# A nanobody against a cellobiose-specific IIA protein

The target was the cellobiose-specific IIA component of a Bacillota phosphotransferase system, which imports and phosphorylates sugars. The site was a largely helical face with both hydrophobic and polar side chains.

Target sequence: MEGIELICFKMISHCGSAKSSFIESLEESRNGHFDKAQHLIRSGNDELTRGHKYHAELLTQEANNNLDAISLLLIHAEDQLMNTETVKIMAEEFLENYKMKSCSEVETV

Starting nanobody: EVQLVESGGGLVQAGGSLRLSCVASGITVETNLLAWYRQPPGNERDWVATIFRDLTGYADSVKGRFTVSRDNAKNTLYLQMNSLEPEDTATYYCWDNANNIWGQGTLVTVSS

Co-folded model of the target and the binder:
């Protein structure tokens, strides 16, 4: 395995790590561990940035006409990047939602 | 449901070899994109190797020393680790991309 497949594997791998961090942050948010959840979101963002770096390499290969054919692996790498961006947005929104819910429950006591 | 169970970790001297196993259930190793990662103590999880059908890929730090493979009949993913270095000390995880499922990990300690 060389070239395009390796770039795809690296994209998928960094996105997988990022997504796992974002999903873990959802669990920490639900449990009221907001500082830990925020740290996990930052960690996931660092991994997602690495995924985007390899996506930029794919765009360079396409611009240089070095992408001969579209494969399922290539399509999968692209969809993992978008899927992970979506999970990031959800993790950020749910963190804020759980913070607000925690504050509301204190007020009703 | 979907489970991944790693085994084969342990203490080994530098220059030694280990083979890790990841037994899968609820998925098939034959068709899924599967990977090995490692998490060194106090550090983030790093990609090690990926297998997808007939394709394999390796991180630069392990290329030539580690080999990923599978046994479809046993539904098991393997990582053969040769020429181990102290820097290879980590908890090793297998990962199924389709379900975003991780095993619980197996600890590898390489002493100098």
């Amino acid at each position: 395995m060389e070239g395009i497949e390796l770039i795809c594997f690296k994209m998928i791998s960094h996105c997988g790590s990022a997504k796992s961090s974002f999903i873990e942050s959802l669990e920490e948010s639900r449990n009221g561990h907001f500082d830990k959840a925020q740290h996990l979101i930052r960690s996931g963002n660092d991994e997602l940035t690495r995924g985007h770096k390899y996506h930029a390499e794919l765009l360079t290969q396409e611009a240089n006409n070095n992408l001969d054919a579209i494969s399922l692996l290539l399509i999968h790498a692209e969809d993992q990047l978008m899927n992970t961006e979506t999970v990031k947005i959800m993790a950020e929104e749910f963190l804020e939602n759980y913070k607000m819910k925690s504050c509301s429950e204190v007020e009703t006591v | 449901e979907v489970q991944l169970v790693e085994s084969g970790g342990g203490l080994v001297q530098a220059g030694g070899s280990l083979r890790l196993s990841c037994v899968a259930s609820g998925i098939t190793v034959e068709t899924n994109l599967l990977a090995w990662y490692r998490q060194p103590p106090g550090n983030e999880r790093d990609w090690v190797a990926t297998i997808f059908r007939d394709l394999t890929g390796y991180a630069d730090s392990v290329k030539g020393r580690f080999t990923v493979s599978r046994d479809n009949a046993k539904n098991t993913l393997y990582l053969q680790m040769n020429s181990l270095e102290p820097e290879d000390t980590a908890t090793y995880y297998c990962w199924d991309n389709a379900n975003n499922i991780w095993g619980q990990g197996t600890l590898v300690t390489v002493s100098s």

All structures and outcomes described here were computed, and none was measured. Residues are numbered sequentially along each chain, not by an antibody scheme. Each mutant was made from, and compared with, the best design so far.

## CDR2 and CDR3 along the helical face

The first mutant had tyrosine in place of Thr50, which lay against target Phe9, and valine in place of Thr56, which only grazed it. Predicted affinity fell sharply, and no reliable pose emerged. Tyrosine may have been too bulky, but the edits were not tested separately.

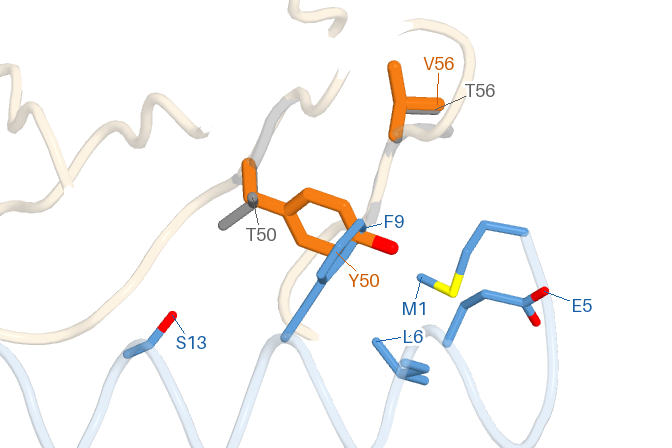
Tyr50 and Val56 laid onto the earlier pose near target Phe9 and Ser13, with old side chains gray, new ones orange and target residues blue. These views use one predicted model apiece and draw its polar contacts as dashes; a bond that most other predictions lack is treated as absent in the text.

Glutamate in place of Asn97 altered a hydrogen-bond partner of target His76 and Gln80. Predicted binding was essentially unchanged, and the edit was not kept. Glu97 retained the His76 bond and traded the other for packing on target Ile12, apparently an even exchange.

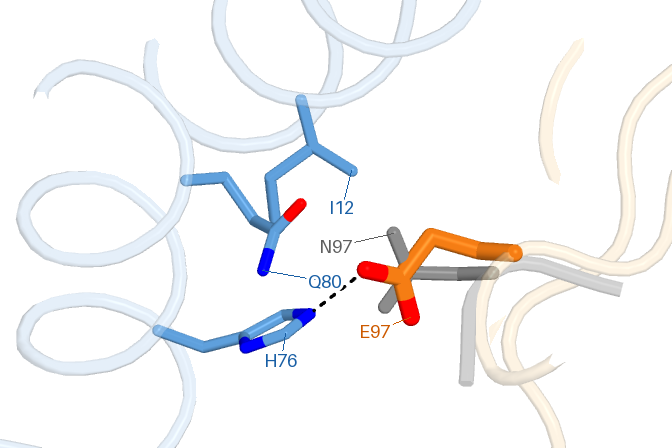
Glutamate in place of Asn97, with target Ile12, His76 and Gln80.

Leucine in place of Asn100, which rested on target Lys19, was predicted to impair binding severely. The complex could not be placed with confidence, leaving no contacts to explain the loss.

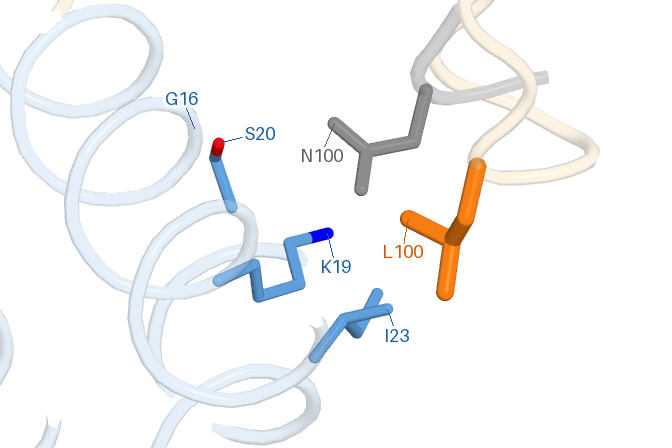
Leucine in place of Asn100, with target Gly16, Lys19, Ser20 and Ile23.

The next mutant had isoleucine in place of Leu55, which contacted target Glu5 and Phe9, and arginine in place of Ala98, which had no stable contact. It was a better predicted binder, and both edits were carried forward. Ile55 kept the same partners and Arg98 found none, so the contacts did not explain the gain.

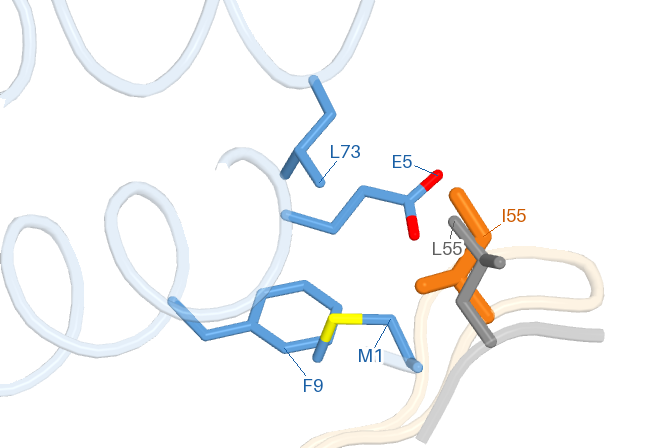
Isoleucine in place of Leu55, with target Glu5, Phe9 and Leu73.

Tyrosine in place of Ile55 was combined with leucine in place of Trp95 and glutamine in place of Asn97. The old residues touched target Glu5 and Phe9, Ile12 and Gly16, and His76 and Gln80, respectively. Predicted affinity fell. Tyr55 added target Leu73, but Leu95 lost steady contact, and Gln97 bonded to the Ile12 backbone, Lys19 and Gln80 while leaving His76. Removing the broad tryptophan ring may have contributed.

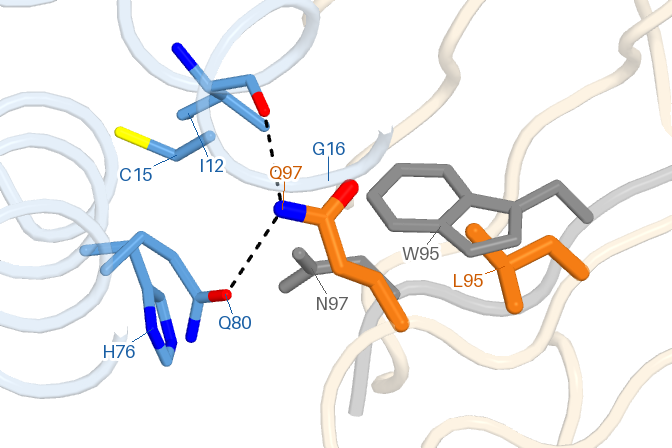
Glutamine in place of Asn97 and leucine in place of Trp95, with target Ile12, Gly16, His76 and Gln80.

## Around target Phe9 and Ile12

Methionine in place of Thr50, a neighbor of target Phe9, was predicted to improve binding and was kept. Met50 covered target Phe9, Ile12 and Ser13, while binder Ile55 gained target Leu73. A long, flexible, nonpolar chain probably filled space that threonine could not reach.

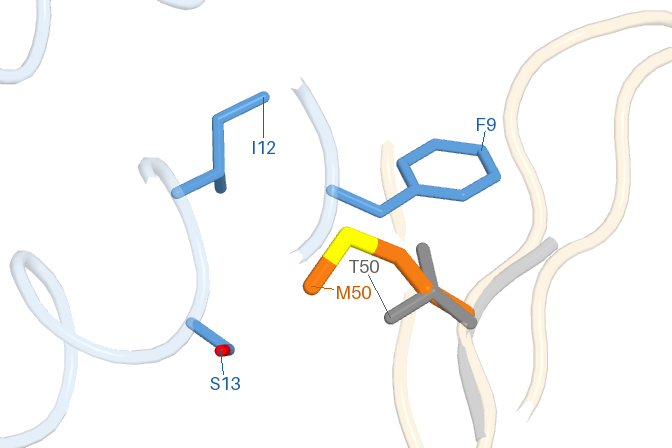
Methionine in place of Thr50, with target Phe9, Ile12 and Ser13.

## CDR3 near target His76 and Lys19

Threonine in place of Asn97, still bonded to target His76 and Gln80, gave a poorer predicted binder. Thr97 kept the His76 bond but bonded to Gln80 through its backbone. Binder Leu33 lost target Ile12, and binder Trp47 lost target Leu6 and Phe9, suggesting that the shorter, branched residue shifted the nanobody.

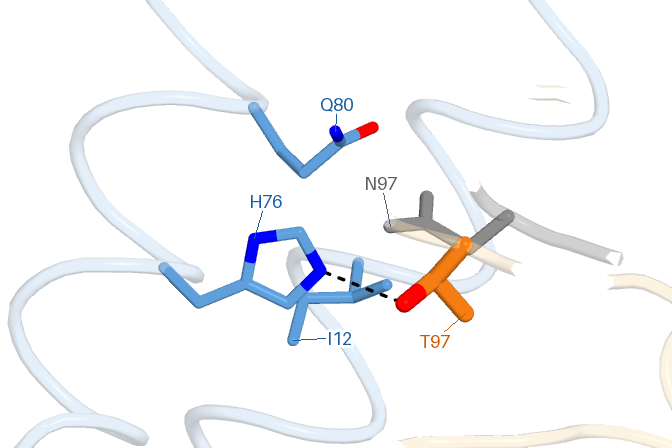
Threonine in place of Asn97, with target Ile12, His76 and Gln80.

Serine in place of Asn97, between the same partners, was computed to be highly unfavorable. No dependable pose was found. Serine may have been too short to bridge His76 and Gln80.

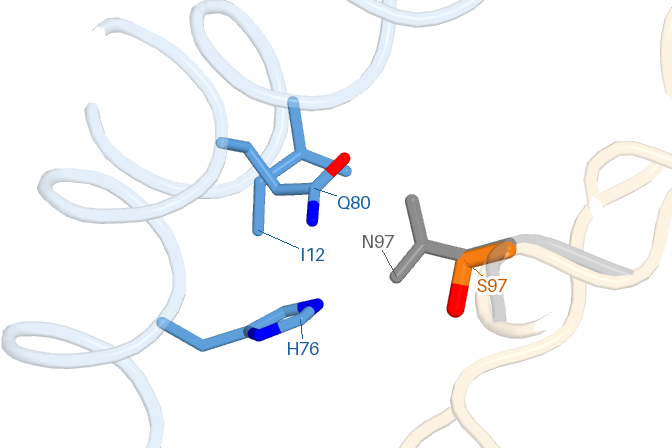
Serine in place of Asn97, laid onto the earlier pose near target Ile12, His76 and Gln80.

Methionine in place of Asn100 changed a residue that now touched target Lys19 and hydrogen-bonded to Ser20. Predicted affinity rose, and the edit was retained. Met100 lay along target Gly16, Lys19, Ser20 and Ile23. Given the earlier leucine result, an unbranched shape and longer reach probably mattered more than hydrophobicity alone.

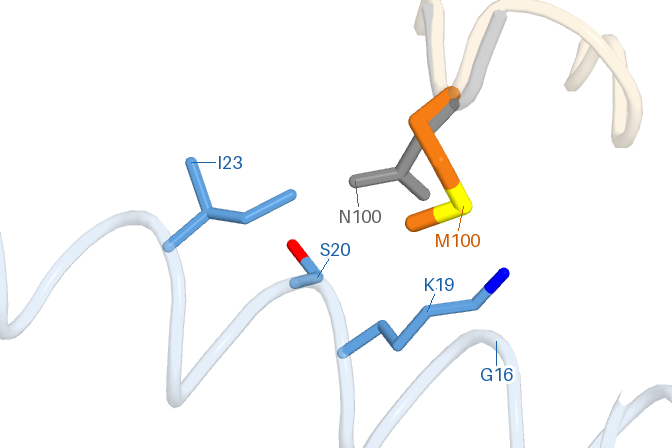
Methionine in place of Asn100, with target Gly16, Lys19, Ser20 and Ile23.

With leucine in place of Asn97, the partner of target His76 and Gln80, predicted affinity dropped steeply. Leu97 touched both but bonded to neither. Although similar to asparagine in size, it lacked the polar tip that these residues seemed to favor.

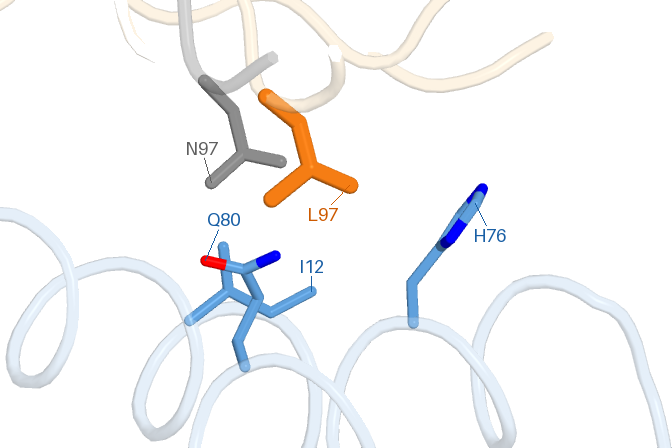
Leucine in place of Asn97, with target Ile12, His76 and Gln80.

## CDR1 and CDR2 near target Glu5 and Leu73

Serine in place of Gly57, which brushed target Phe9, was predicted to impair binding greatly. The pose became uncertain. The position may have lacked room for a side chain or needed glycine's backbone freedom.

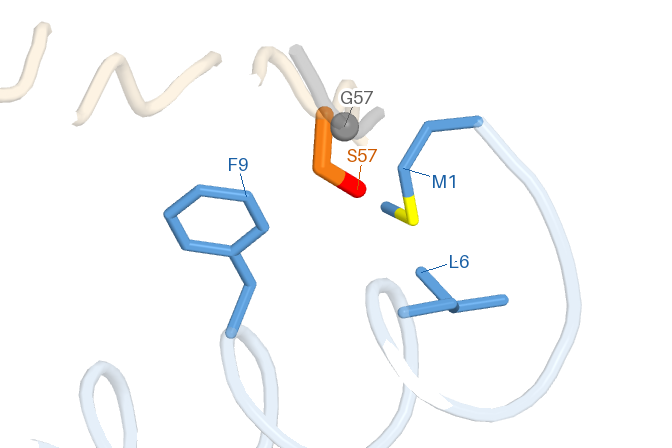
Serine in place of Gly57, with target Met1, Leu6 and Phe9.

Another mutant carried aspartate in place of Thr31, arginine in place of Ile55 and glutamate in place of Asn97. Thr31 had no steady partner, Ile55 touched target Glu5, Phe9 and Leu73, and Asn97 bonded to target His76 and Gln80. The combination was computed to be favorable and became the best design so far. Arg55 formed a salt bridge with Glu5 while staying against Phe9, and binder Asp60 gained one with target Lys10. Glu97 bonded to His76 and packed against Gln80, while Asp31 made no lasting contact. Charge pairing plausibly helped, although this mutant isolated no edit.

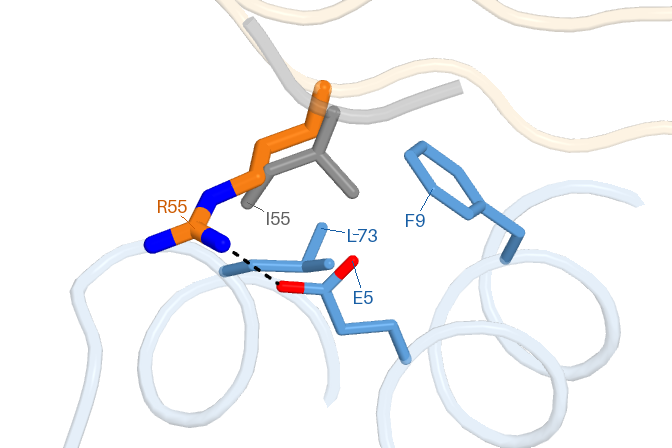
Arginine in place of Ile55, with target Glu5, Phe9 and Leu73.

Tryptophan in place of Phe52 came with tyrosine in place of both Arg55 and Gly57. Phe52 had rested on target Leu72 and Leu73, and the other two lay by Phe9, with Arg55 also paired to Glu5. This was a much poorer predicted binder, with no trustworthy pose. Crowding or removal of the positive charge could have been responsible.

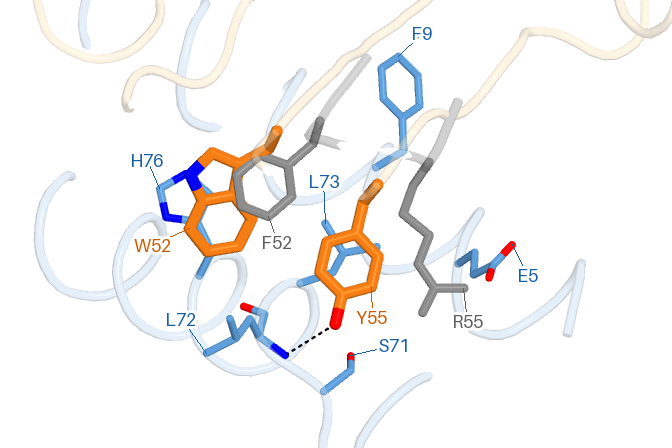
Tyrosine in place of Arg55 and tryptophan in place of Phe52, with target Glu5, Phe9, Leu72 and Leu73.

Phenylalanine in place of Leu33, which contacted target Ile12, lowered predicted affinity sharply. The ring reached target Phe9, Ile12, Leu73 and His76, but binder Phe52 lost Leu72 and Leu73. The extra contacts apparently came from displacing a neighbor.

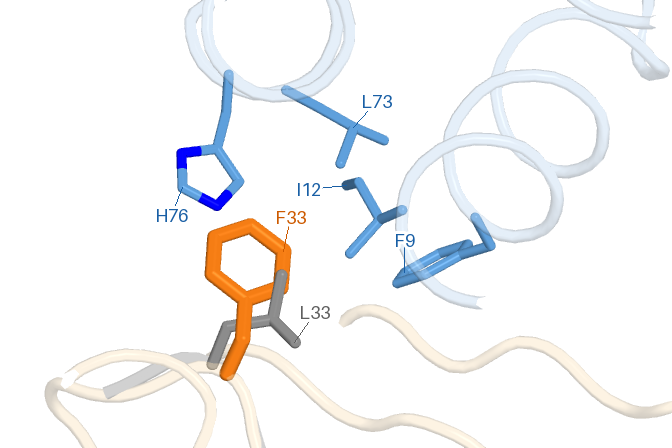
Phenylalanine in place of Leu33, with target Phe9, Ile12, Leu73 and His76.

Leucine in place of Arg53, which had no stable partner, was paired with tyrosine in place of Thr56, which skimmed target Phe9. Predicted binding stayed about level, and neither edit was adopted. Leu53 reached target Leu72 and Tyr56 remained marginal, suggesting that both positions were peripheral.

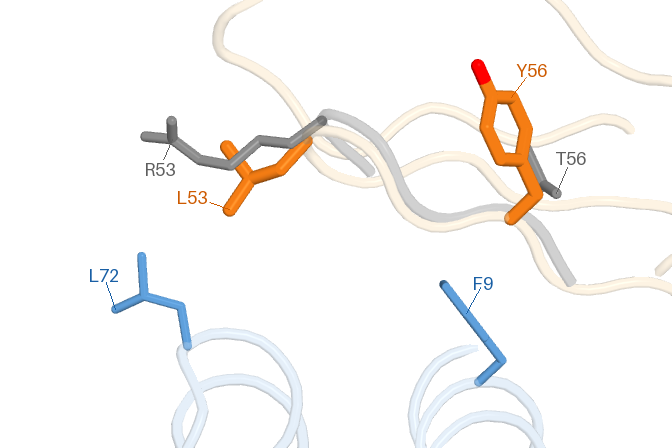
Leucine in place of Arg53 and tyrosine in place of Thr56, with target Phe9 and Leu72.

## Packing across the helical face

Threonine in place of Met50 and asparagine in place of Met100 restored the starting residues. Met50 had covered target Phe9, Ile12 and Ser13, and Met100 target Lys19, Ser20 and Ile23. The pair was computed to be strongly unfavorable and gave no reliable pose, consistent with the earlier predicted gain from each methionine.

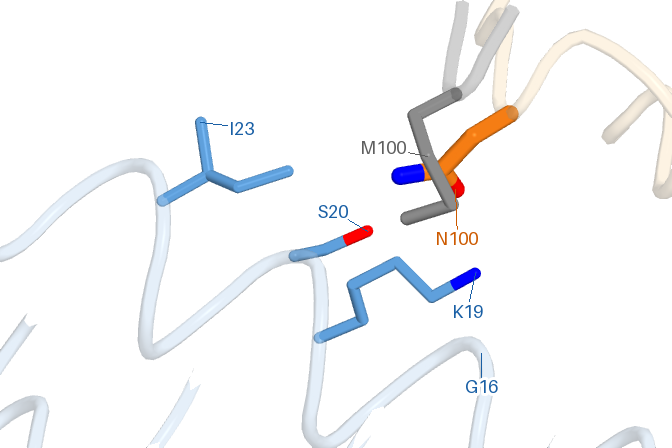
Asparagine in place of Met100, with target Gly16, Lys19, Ser20 and Ile23.

Leucine in place of Arg55, which touched target Phe9 and paired with Glu5, caused a large fall in predicted affinity. Leu55 contacted Phe9 and Leu73 but left Glu5, and binder Phe52 lost target Leu72 and Leu73. In this background, nonpolar packing apparently could not replace the salt bridge.

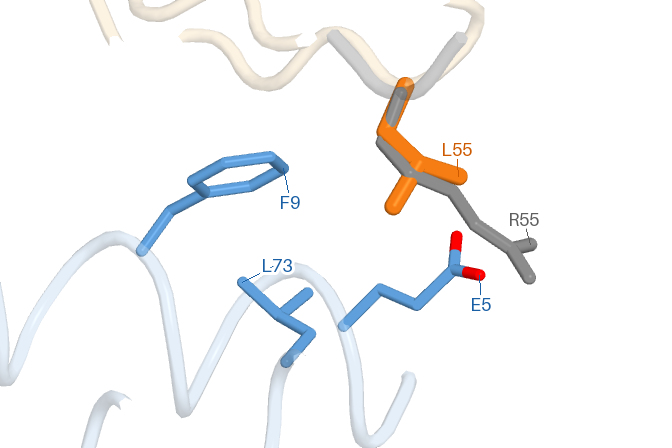
Leucine in place of Arg55, with target Glu5, Phe9 and Leu73.

Valine in place of Met50, which spanned target Phe9, Ile12 and Ser13, was combined with tryptophan in place of Phe52, which touched target Leu72 and Leu73. The mutant was a far poorer predicted binder. Val50 reached only Phe9, Trp52 exchanged Leu72 for Phe9, and binder Trp47 lost target Leu6 and Phe9. The larger ring seemingly did not compensate for the shorter chain, though either edit could have been harmful.

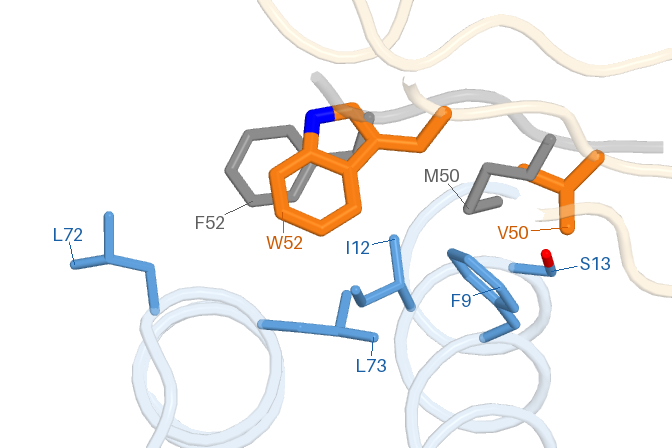
Valine in place of Met50 and tryptophan in place of Phe52, with target Phe9, Ile12, Ser13, Leu72 and Leu73.

## The resulting interface

The overall best design carried Asp31, Met50, Arg55, Glu97, Arg98 and Met100. It was a far better predicted binder than the starting nanobody, and its interface was modelled with confidence.

Final nanobody: EVQLVESGGGLVQAGGSLRLSCVASGITVEDNLLAWYRQPPGNERDWVAMIFRDRTGYADSVKGRFTVSRDNAKNTLYLQMNSLEPEDTATYYCWDERNMIWGQGTLVTVSS

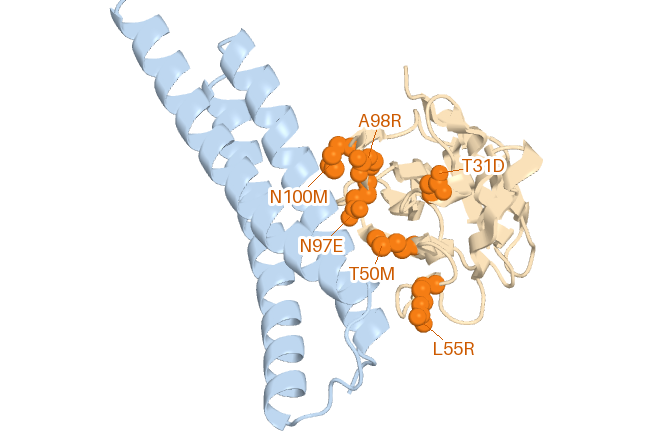
The final complex, with the target pale blue, the binder pale orange and side chains that differ from the start as orange spheres.

The predictions favored long, flexible, nonpolar side chains at binder position 50, over target Phe9, Ile12 and Ser13, and at position 100, along target Lys19, Ser20 and Ile23. They favored arginine at 55, paired with target Glu5, and asparagine or glutamate at 97, hydrogen-bonded to target His76. Binder Leu33, Phe52 and Trp95 supplied further packing. Framework Tyr37, Trp47, Asp60 and Trp102, which were never edited, held the target helix from Leu6 to Ser20.

The predictions disfavored phenylalanine at 33, serine in place of Gly57, leucine at 100, and serine, threonine or leucine at 97, as well as exchanging Arg55 for leucine. Tyrosine or valine at 50, tryptophan at 52 and leucine at 95 appeared only in combined mutants with poorer predicted binding, so the evidence against each was weaker.